# Reading a minibinder interface, edit by edit

The surface in question is a mostly helical patch, interrupted by a short loop, on an HTH merR-type domain-containing protein from a Planctomycetota bacterium. The binder is an 88-residue minibinder. All structures and binding effects here are computed rather than measured, and could be mistaken.

Target sequence: MRSDAMREERLTFAELTKLSGLKETLLRRYVMLGLIEPLGKGRGRRLLFDRRAVRRAKLIYMLNKSGYTLEEIRRIFIDSRRRPVEPREGGVE

Starting binder: KKRRRKFRRKIRKLRRTYERIEKAVKDNPDLHKARRRFRILMKLAFKFMADDDDDDDDDDDDLISALLKLAKKQLSKIIKAIRKLKRR

Structure prediction before any mutation:
């Protein structure tokens, strides 16, 4: 049972927690901060994730444990997808 | 496949460069955090490269590339700091 079946498994938040080995509170922060994007947004309660989210969560966690803040990590992801933008445009302090 | 070979080559080059300056880094406490950051970036890049499962790796390749770019920046920062310490 390898990539032959093309297992596009949709993971619940609980399954993401189990597979990544991270605490639920950390993963919730990653999702809220946009570091991990869910596949589907049901009615706002049934968030589903891809297996790639497991790898991304582990990466985020390892960087954070090594001394990078979540803000620094978010900039890494933004830098890899978009050009740099000024740090704020009208947000709250 | 082909990208794995490219990433492996980049990792080797960065590792060799770091080894040339490792003694100076160990002698400078201000560089210990930067050393730790560099080593974890290299460790993660290698881990993701070796553990790549080909499943729509569009973002994974970007992550590995970003990790290596960040590692290179961190290494350059360390080298610059060492040059400043050695400069008279």
């Amino acid at each position: 049972m390898r990539s032959d079946a093309m297992r596009e498994e949709r993971l619940t938040f609980a399954e993401l927690t189990k597979l990544s080995g991270l605490k639920e509170t950390l993963l919730r922060r990653y999702v809220m901060l946009g570091l991990i994007e869910p596949l589907g947004k049901g009615r706002g309660r049934r968030l589903l994730f891809d297996r790639r989210a497991v790898r991304r969560a582990k990466l985020i966690y390892m960087l954070n444990k090594s001394g990078y803040t979540l803000e620094e990590i978010r900039r890494i992801f933004i830098d890899s997808r978009r050009r740099p933008v000024e740090p704020r445009e009208g947000g709250v302090e | 496949k082909k990208r794995r070979r490219k990433f492996r080559r980049k990792i080797r080059k960065l590792r060799r460069t770091y080894e040339r300056i490792e003694k100076a880094v160990k002698d400078n406490p201000d560089l210990h955090k930067a050393r730790r950051r560099f080593r974890i970036l290299m460790k993660l890049a290698f881990k993701f490269m070796a553990d790549d499962d080909d499943d729509d790796d569009d973002d994974d390749d970007d992550l590995i590339s970003a990790l290596l770019k960040l590692a290179k920046k961190q290494l350059s920062k360390i080298i610059k700091a060492i040059r400043k310490l050695k400069r008279r």

Every edit is to the binder. Each variant is built on the reference, the best design so far, and compared with it. The first reference is the starting binder, which has no reliably predicted position on the target.

## Variant 1

Q: Leu41 lies in binder helix 2, Asp51 in a loop and Asp60 in helix 3, all without known partners. Do Leu41Phe, Asp51Glu and Asp60Glu improve binding, or are they a liability?

A: They are a predicted liability, and the reference stays. The variant cannot be placed reliably either, so contacts offer no explanation.

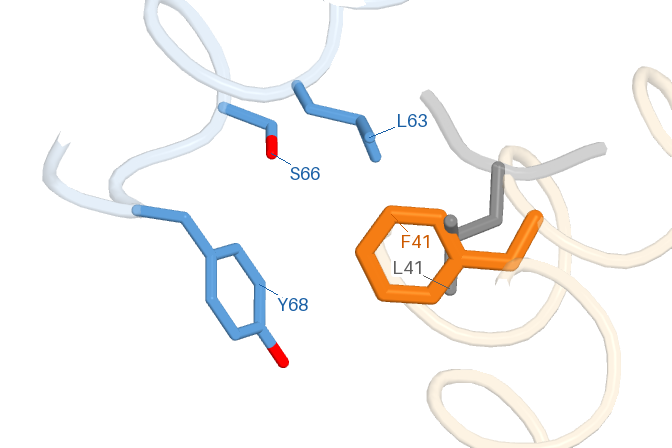
Leu41Phe is shown near target Leu63, Ser66 and Tyr68, with the old side chain gray, the new one orange and target residues blue. The close-ups each come from a single predicted structure, whose polar contacts are dashed; a bond that most other predictions lack is treated as absent in the text.

## Variant 2

Q: Binder Asp60 still has no identifiable partner. Is Asp60Ile alone something we would regret ordering?

A: No, it is predicted to improve binding and becomes the reference. The binder now has a defined pose, with Ile60 against target Arg55. Arginine has a hydrocarbon stem beneath its charged tip, which plausibly suits isoleucine. Breaking up a long run of aspartates may also steady helix 3.

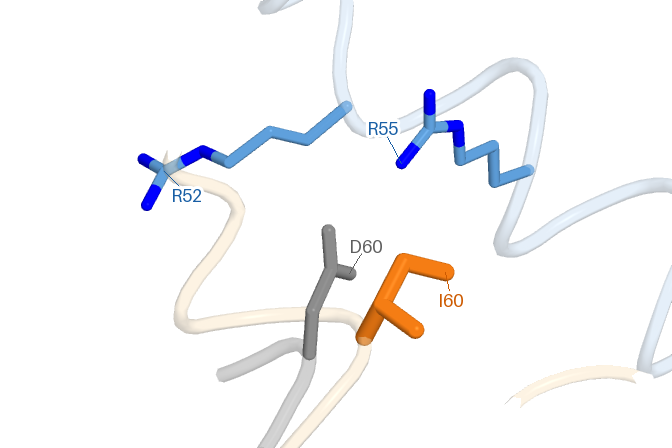
Asp60Ile is shown with target Arg52 and Arg55.

## Variant 3

Q: In binder helix 3, Asp57 rests against target Arg52, Asp59 has no consistent partner, and Leu63 meets target Leu59 and Phe77. Are Asp57Ala, Asp59Glu and Leu63Glu worth making?

A: Probably not; binding is predicted to fall, and the reference stays. The pose becomes uncertain. A charge facing leucine and phenylalanine is a reasonable suspect, though the three edits cannot be separated here.

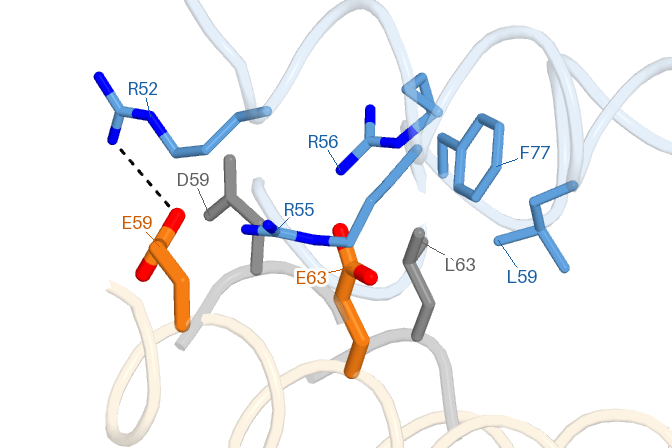
Leu63Glu and Asp59Glu are shown with target Arg52, Arg55, Arg56, Leu59 and Phe77.

## Variant 4

Q: Binder Ile40, in helix 2, touches target Ser66. In helix 3, Asp62 has no lasting contact and Ala66 touches target Ser80. Would Ile40Met, Asp62Tyr and Ala66Val make the binder better?

A: Probably, yes. Predicted binding improves, and all three edits enter the reference. Met40 reaches target Met62 as well as Ser66, Tyr62 lies against target Arg56 and Ser80, and Val66 grazes target Ile76 and Ser80.

The pose shifts. Binder Asp56 and Asp59 form salt bridges with target Arg52 and Arg55 respectively, and binder Leu63 reaches Arg55, while binder Arg37 loses a backbone hydrogen bond with target Tyr68. Broader packing may explain the gain, but no single edit can claim it.

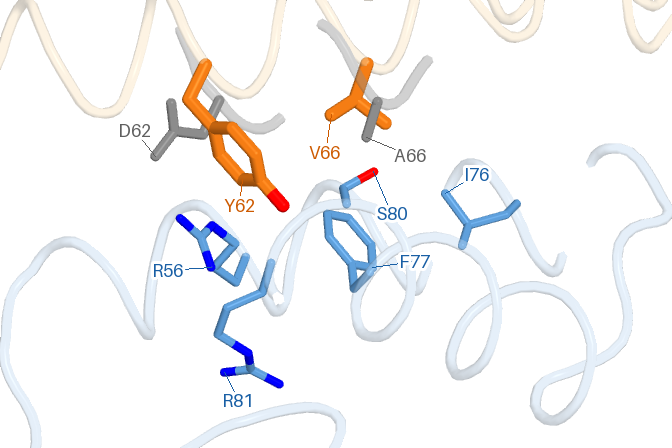
Asp62Tyr and Ala66Val are shown with target Arg56, Ile76, Phe77, Ser80 and Arg81.

## Variant 5

Q: Binder Leu41 touches target Tyr68, Ile60 touches target Arg55, and binder Leu63 meets target Arg55, Arg56 and Leu59. If we introduce Leu41Asn, Ile60Glu and Leu63Gln, should we expect improvement?

A: No, expect a steep decline. The reference stays, and the variant has no dependable pose. Each edit turns a nonpolar contact residue polar, which probably weakens packing on both helices at once.

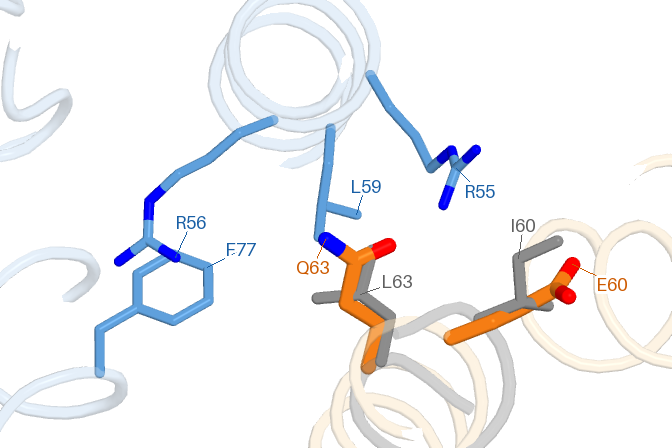
Leu63Gln and Ile60Glu are shown with target Arg55, Arg56, Leu59 and Phe77.

## Variant 6

Q: Binder Leu41 sits against target Tyr68, and Leu70, in helix 3, against target Ile76. Is the variant with Leu41Gln and Leu70Arg predicted to be the better binder?

A: No, it is predicted to be far worse, and the reference stays. It cannot be docked with confidence. Burying an amide or a charge costs favorable interactions with water, which this largely nonpolar patch may not repay. Either edit, or both, could be responsible.

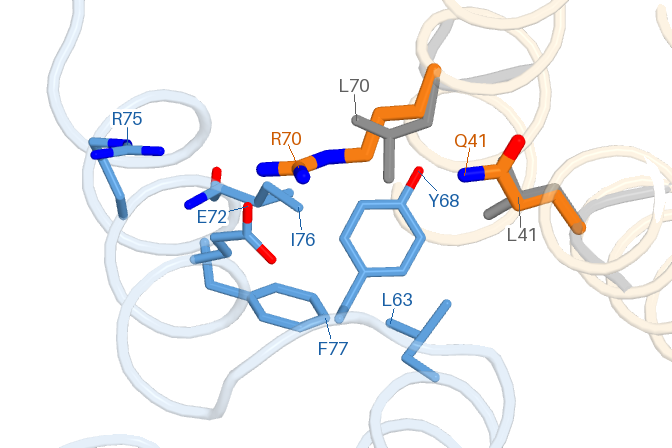
Leu70Arg and Leu41Gln are laid onto the earlier design's pose, near target Leu63, Tyr68, Glu72, Arg75, Ile76 and Phe77.

## Variant 7

Q: Binder Leu63 contacts target Arg55, Arg56 and Leu59. Does Leu63Glu on its own improve binding, or is it a liability?

A: It is a predicted liability, so leucine stays. Glu63 does form salt bridges with target Arg55 and Arg56, and still touches Leu59. Binder Arg37 gains contact with target Gly67, but salt bridges vanish between binder Arg37 and target Glu72, binder Asp56 and target Arg52, and binder Asp59 and target Arg55. The new acid may simply compete with its neighbors for arginines while placing charge beside a leucine.

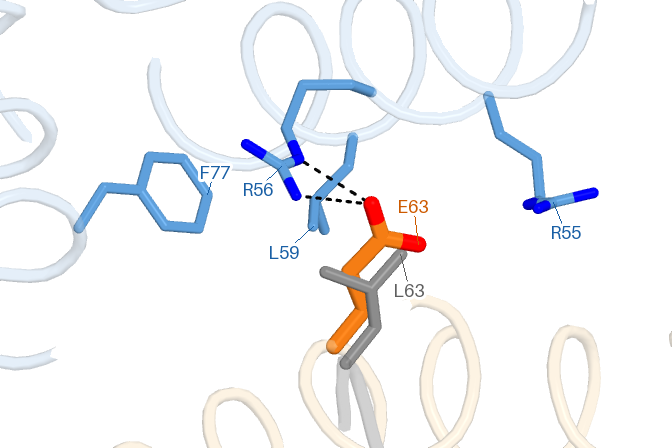
Leu63Glu is shown with target Arg55, Arg56, Leu59 and Phe77.

## Variant 8

Q: In binder helix 2, Arg36 has no regular partner and Phe48 leans on target Arg55. Binder Leu70 touches target Ile76. Would we regret ordering Arg36Trp, Phe48Pro and Leu70Phe?

A: Probably; predicted binding gets worse, and the reference stays. In a shifted pose, Trp36 meets target Ser66 and Phe70 spans target Leu63, Tyr68 and Ile76, but Pro48 makes no lasting contact. The salt bridges from binder Asp56 to target Arg52 and binder Asp59 to target Arg56 disappear, as does binder Tyr62's contact with Arg56. Proline may distort helix 2, or the larger rings may displace the binder.

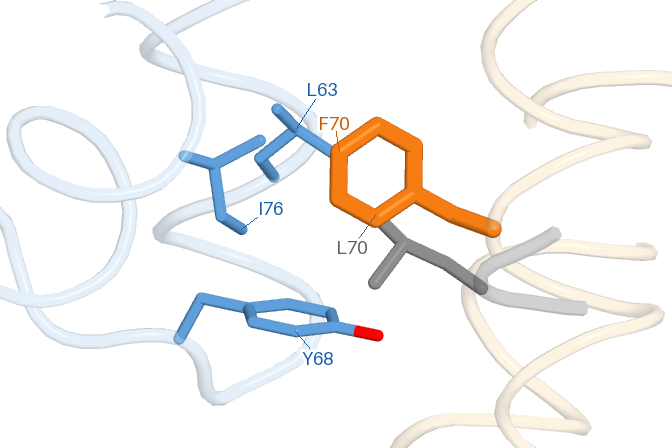
Leu70Phe is shown with target Leu63, Tyr68 and Ile76.

## Variant 9

Q: Binder Arg36 lacks a stable contact, while Asp59 touches target Arg52 and forms salt bridges with target Arg55 and Arg56. Are Arg36Gln and Asp59Lys worth trying?

A: Probably not; binding is predicted to fall sharply, and the reference stays. No reliable pose remains. Repulsion between lysine and the target's arginines is the likeliest cause, although Arg36Gln is not tested separately.

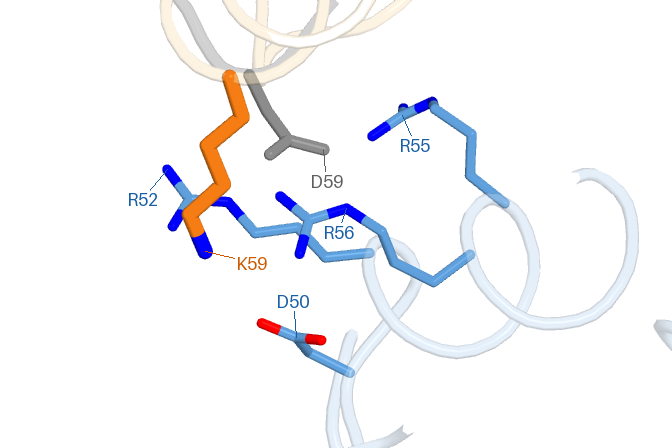
Asp59Lys is laid onto the earlier design's pose, near target Asp50, Arg52, Arg55 and Arg56.

## Variant 10

Q: Ser65, in binder helix 3, has no consistent target contact. Would Ser65Asn make the binder better?

A: Probably not; it looks worse in the prediction, and serine stays. Asn65 finds no partner either. Binder Arg37 trades its salt bridge with target Glu72 for contact with Gly67, while binder Tyr62 and Val66 reach target Arg81 and Phe77 respectively. These changes do not clearly explain the decline.

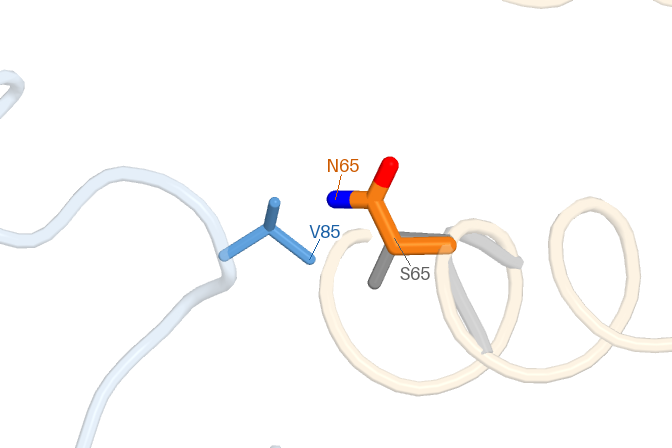
Ser65Asn is shown near target Val85, with the old binder laid onto the new pose.

## Variant 11

Q: Phe46, in binder helix 2, makes no sustained contact with the target. If we introduce Phe46Arg, should we expect improvement?

A: No, expect no meaningful change, and the reference stays. Arg46 also remains clear of the target, which probably explains why so different a side chain matters so little.

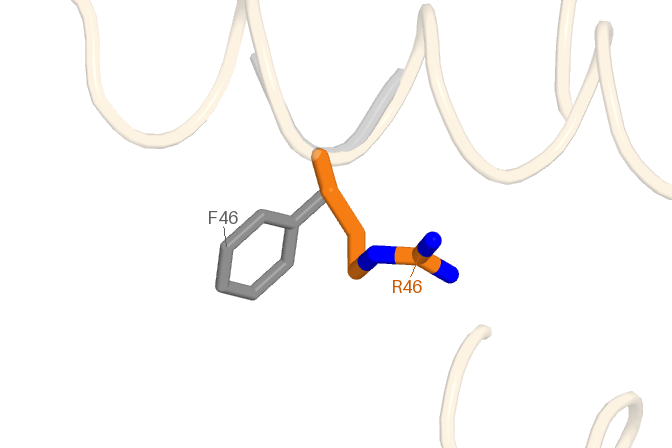
Phe46Arg is shown, with no target residue close enough to draw.

## Variant 12

Q: Binder Asp59 touches target Arg52 and pairs with target Arg55 and Arg56. Further along helix 3, Gln74 just brushes target Tyr68. Is the variant with Asp59Glu and Gln74Asp predicted to be the better binder?

A: Yes, it is predicted to be far better, and both edits join the reference. Glu59 keeps the Arg52 contact and Arg56 salt bridge, while binder Asp56 takes over pairing with target Arg55. Asp74 rests against target Tyr68 and hydrogen bonds to it. Binder Tyr62 gains target Phe77, and binder Arg37 gains target Ser66 while losing its bonds to target Gly67 and Glu72.

A carboxylate is a good acceptor for a tyrosine hydroxyl, and glutamate's reach may distribute the acids better among the arginines. The credit cannot be divided, and Asp59Glu also appears in the weaker variant 3, in different company.

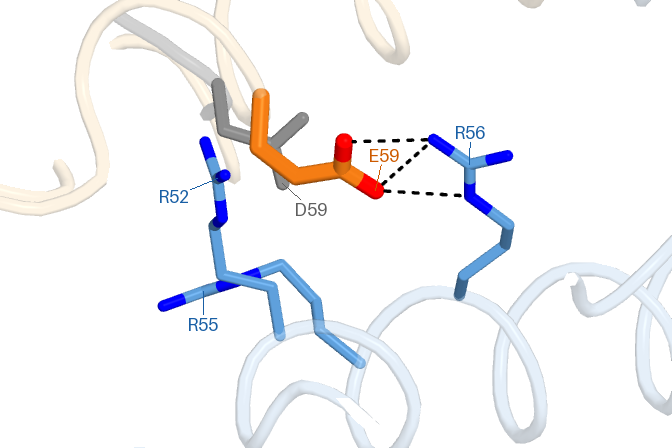
Asp59Glu is shown with target Arg52, Arg55 and Arg56.

## Variant 13

Q: Binder Arg37 touches target Ser66 and Tyr68, Phe48 touches target Arg55, and binder Leu63 meets target Arg55, Arg56, Leu59 and Phe77. Do Arg37Leu, Phe48Leu and Leu63Asn improve binding, or are they a liability?

A: They are a severe predicted liability, and the reference stays. The binder can no longer be placed with confidence. A short, polar asparagine probably fills leucine's space poorly, in line with earlier polar replacements at binder position 63, but the other edits may contribute.

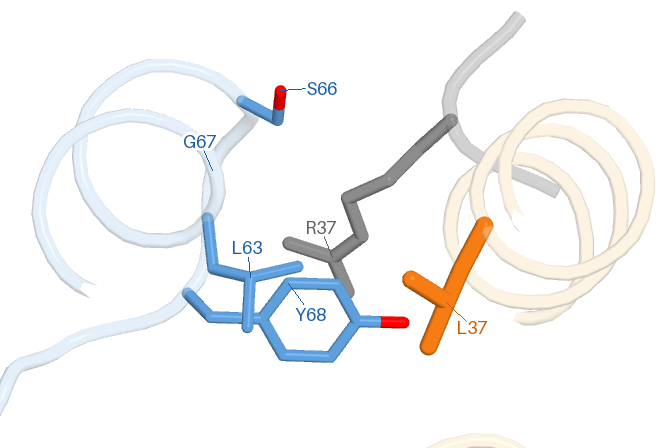
Arg37Leu is shown with target Leu63, Ser66, Gly67 and Tyr68.

## Variant 14

Q: Binder Tyr62 contacts target Arg56, Phe77, Ser80 and Arg81, and hydrogen bonds to Phe77's backbone. Lys69, also in helix 3, touches target Ile76 and hydrogen bonds to target Asp79's backbone. Would we regret ordering Tyr62His and Lys69Ile?

A: Not really; predicted binding is about the same, and the reference stays. His62 keeps most of tyrosine's contacts, including the backbone bond, giving up target Arg56 but adding a hydrogen bond to Ser80. Ile69 touches target Ile76 and Ser80 without lysine's hydrogen bond, and binder Asp56 loses its salt bridge to target Arg55. The gains and losses may roughly cancel.

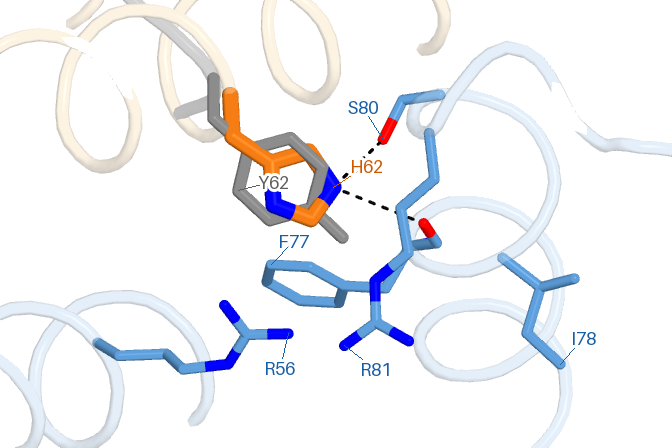
Tyr62His is shown with target Arg56, Phe77, Ile78, Ser80 and Arg81.

## Variant 15

Q: Binder Leu63 sits among target Arg55, Arg56, Leu59 and Phe77. Is Leu63Phe worth making?

A: Probably not; a large drop in binding is predicted, and leucine stays. Phe63 retains only target Arg56 and Leu59. Binder Asp56 loses its salt bridge to target Arg55, and binder Tyr62 loses target Arg56 and Arg81. The rigid ring probably fits badly and unsettles its neighbors. Together with the polar replacements, this suggests that the position needs leucine's shape as well as its nonpolar character.

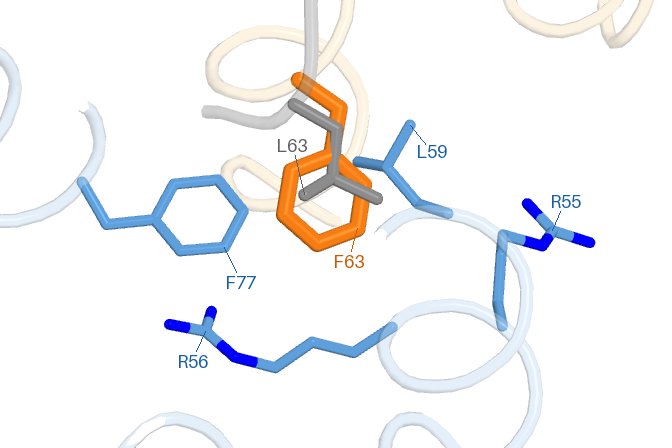
Leu63Phe is shown with target Arg55, Arg56, Leu59 and Phe77.

## Variant 16

Q: Lys10 and Glu19, in binder helix 1, have no steady partners on the target. Would Lys10Val and Glu19Arg make the binder better?

A: Probably not; predicted binding looks unchanged, and the reference stays. Val10 only skims target Arg88, and Arg19 finds no partner. Binder Lys69 gains a salt bridge with target Asp79, without evident benefit. Both edits seem too far from the main interface to matter.

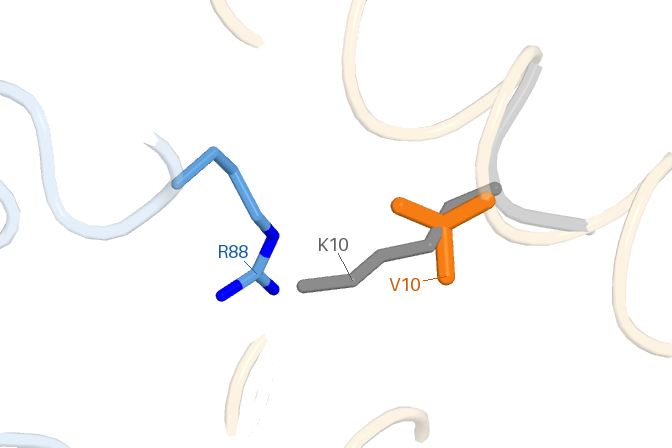
Lys10Val is shown near target Arg88, with the old binder laid onto the new pose.

## What the target wants from a binder

The best design is variant 12, carrying Ile40Met, Asp59Glu, Asp60Ile, Asp62Tyr, Ala66Val and Gln74Asp. It has a confidently modelled interface and is predicted to bind far better than the start.

Final binder: KKRRRKFRRKIRKLRRTYERIEKAVKDNPDLHKARRRFRMLMKLAFKFMADDDDDDDDEIDYLISVLLKLAKKDLSKIIKAIRKLKRR

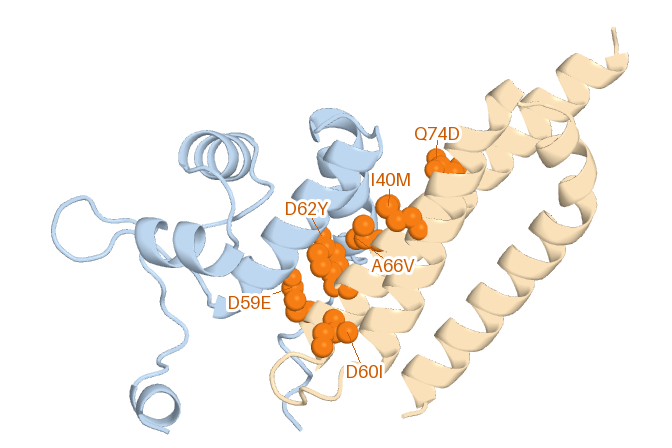
The whole final complex shows the target in pale blue and the binder in pale orange, with side chains that differ from the start as orange spheres.

The predictions favor a nonpolar center on binder helices 2 and 3. Binder Leu63, against target Leu59, Phe77 and the neighboring arginines, has the clearest requirement, since both glutamate and phenylalanine fare worse as lone edits. Binder Val66, Leu67 and Leu70 extend this packing across target Leu59, Leu63, Tyr68, Ile76 and Phe77. From helix 2, Met40, Leu41 and Leu44 cover target Ser66, Tyr68 and Met62 respectively, with binder Arg37 alongside.

Around target Arg52, Arg55 and Arg56, the predictions favor both packing and charge. Binder Ile60 and Phe48 lie against Arg55, while binder Asp51, Asp56 and Glu59 supply salt bridges. At the edges, the favored design has a hydrogen-bonding ring at binder position 62, by target Phe77, and an acceptor at position 74, by target Tyr68.

The predictions argue against polar or bulkier residues at binder position 63. On the weaker evidence of combined edits, they also disfavor polar residues at binder positions 41, 60 and 70, positive charge at 59 and proline at 48.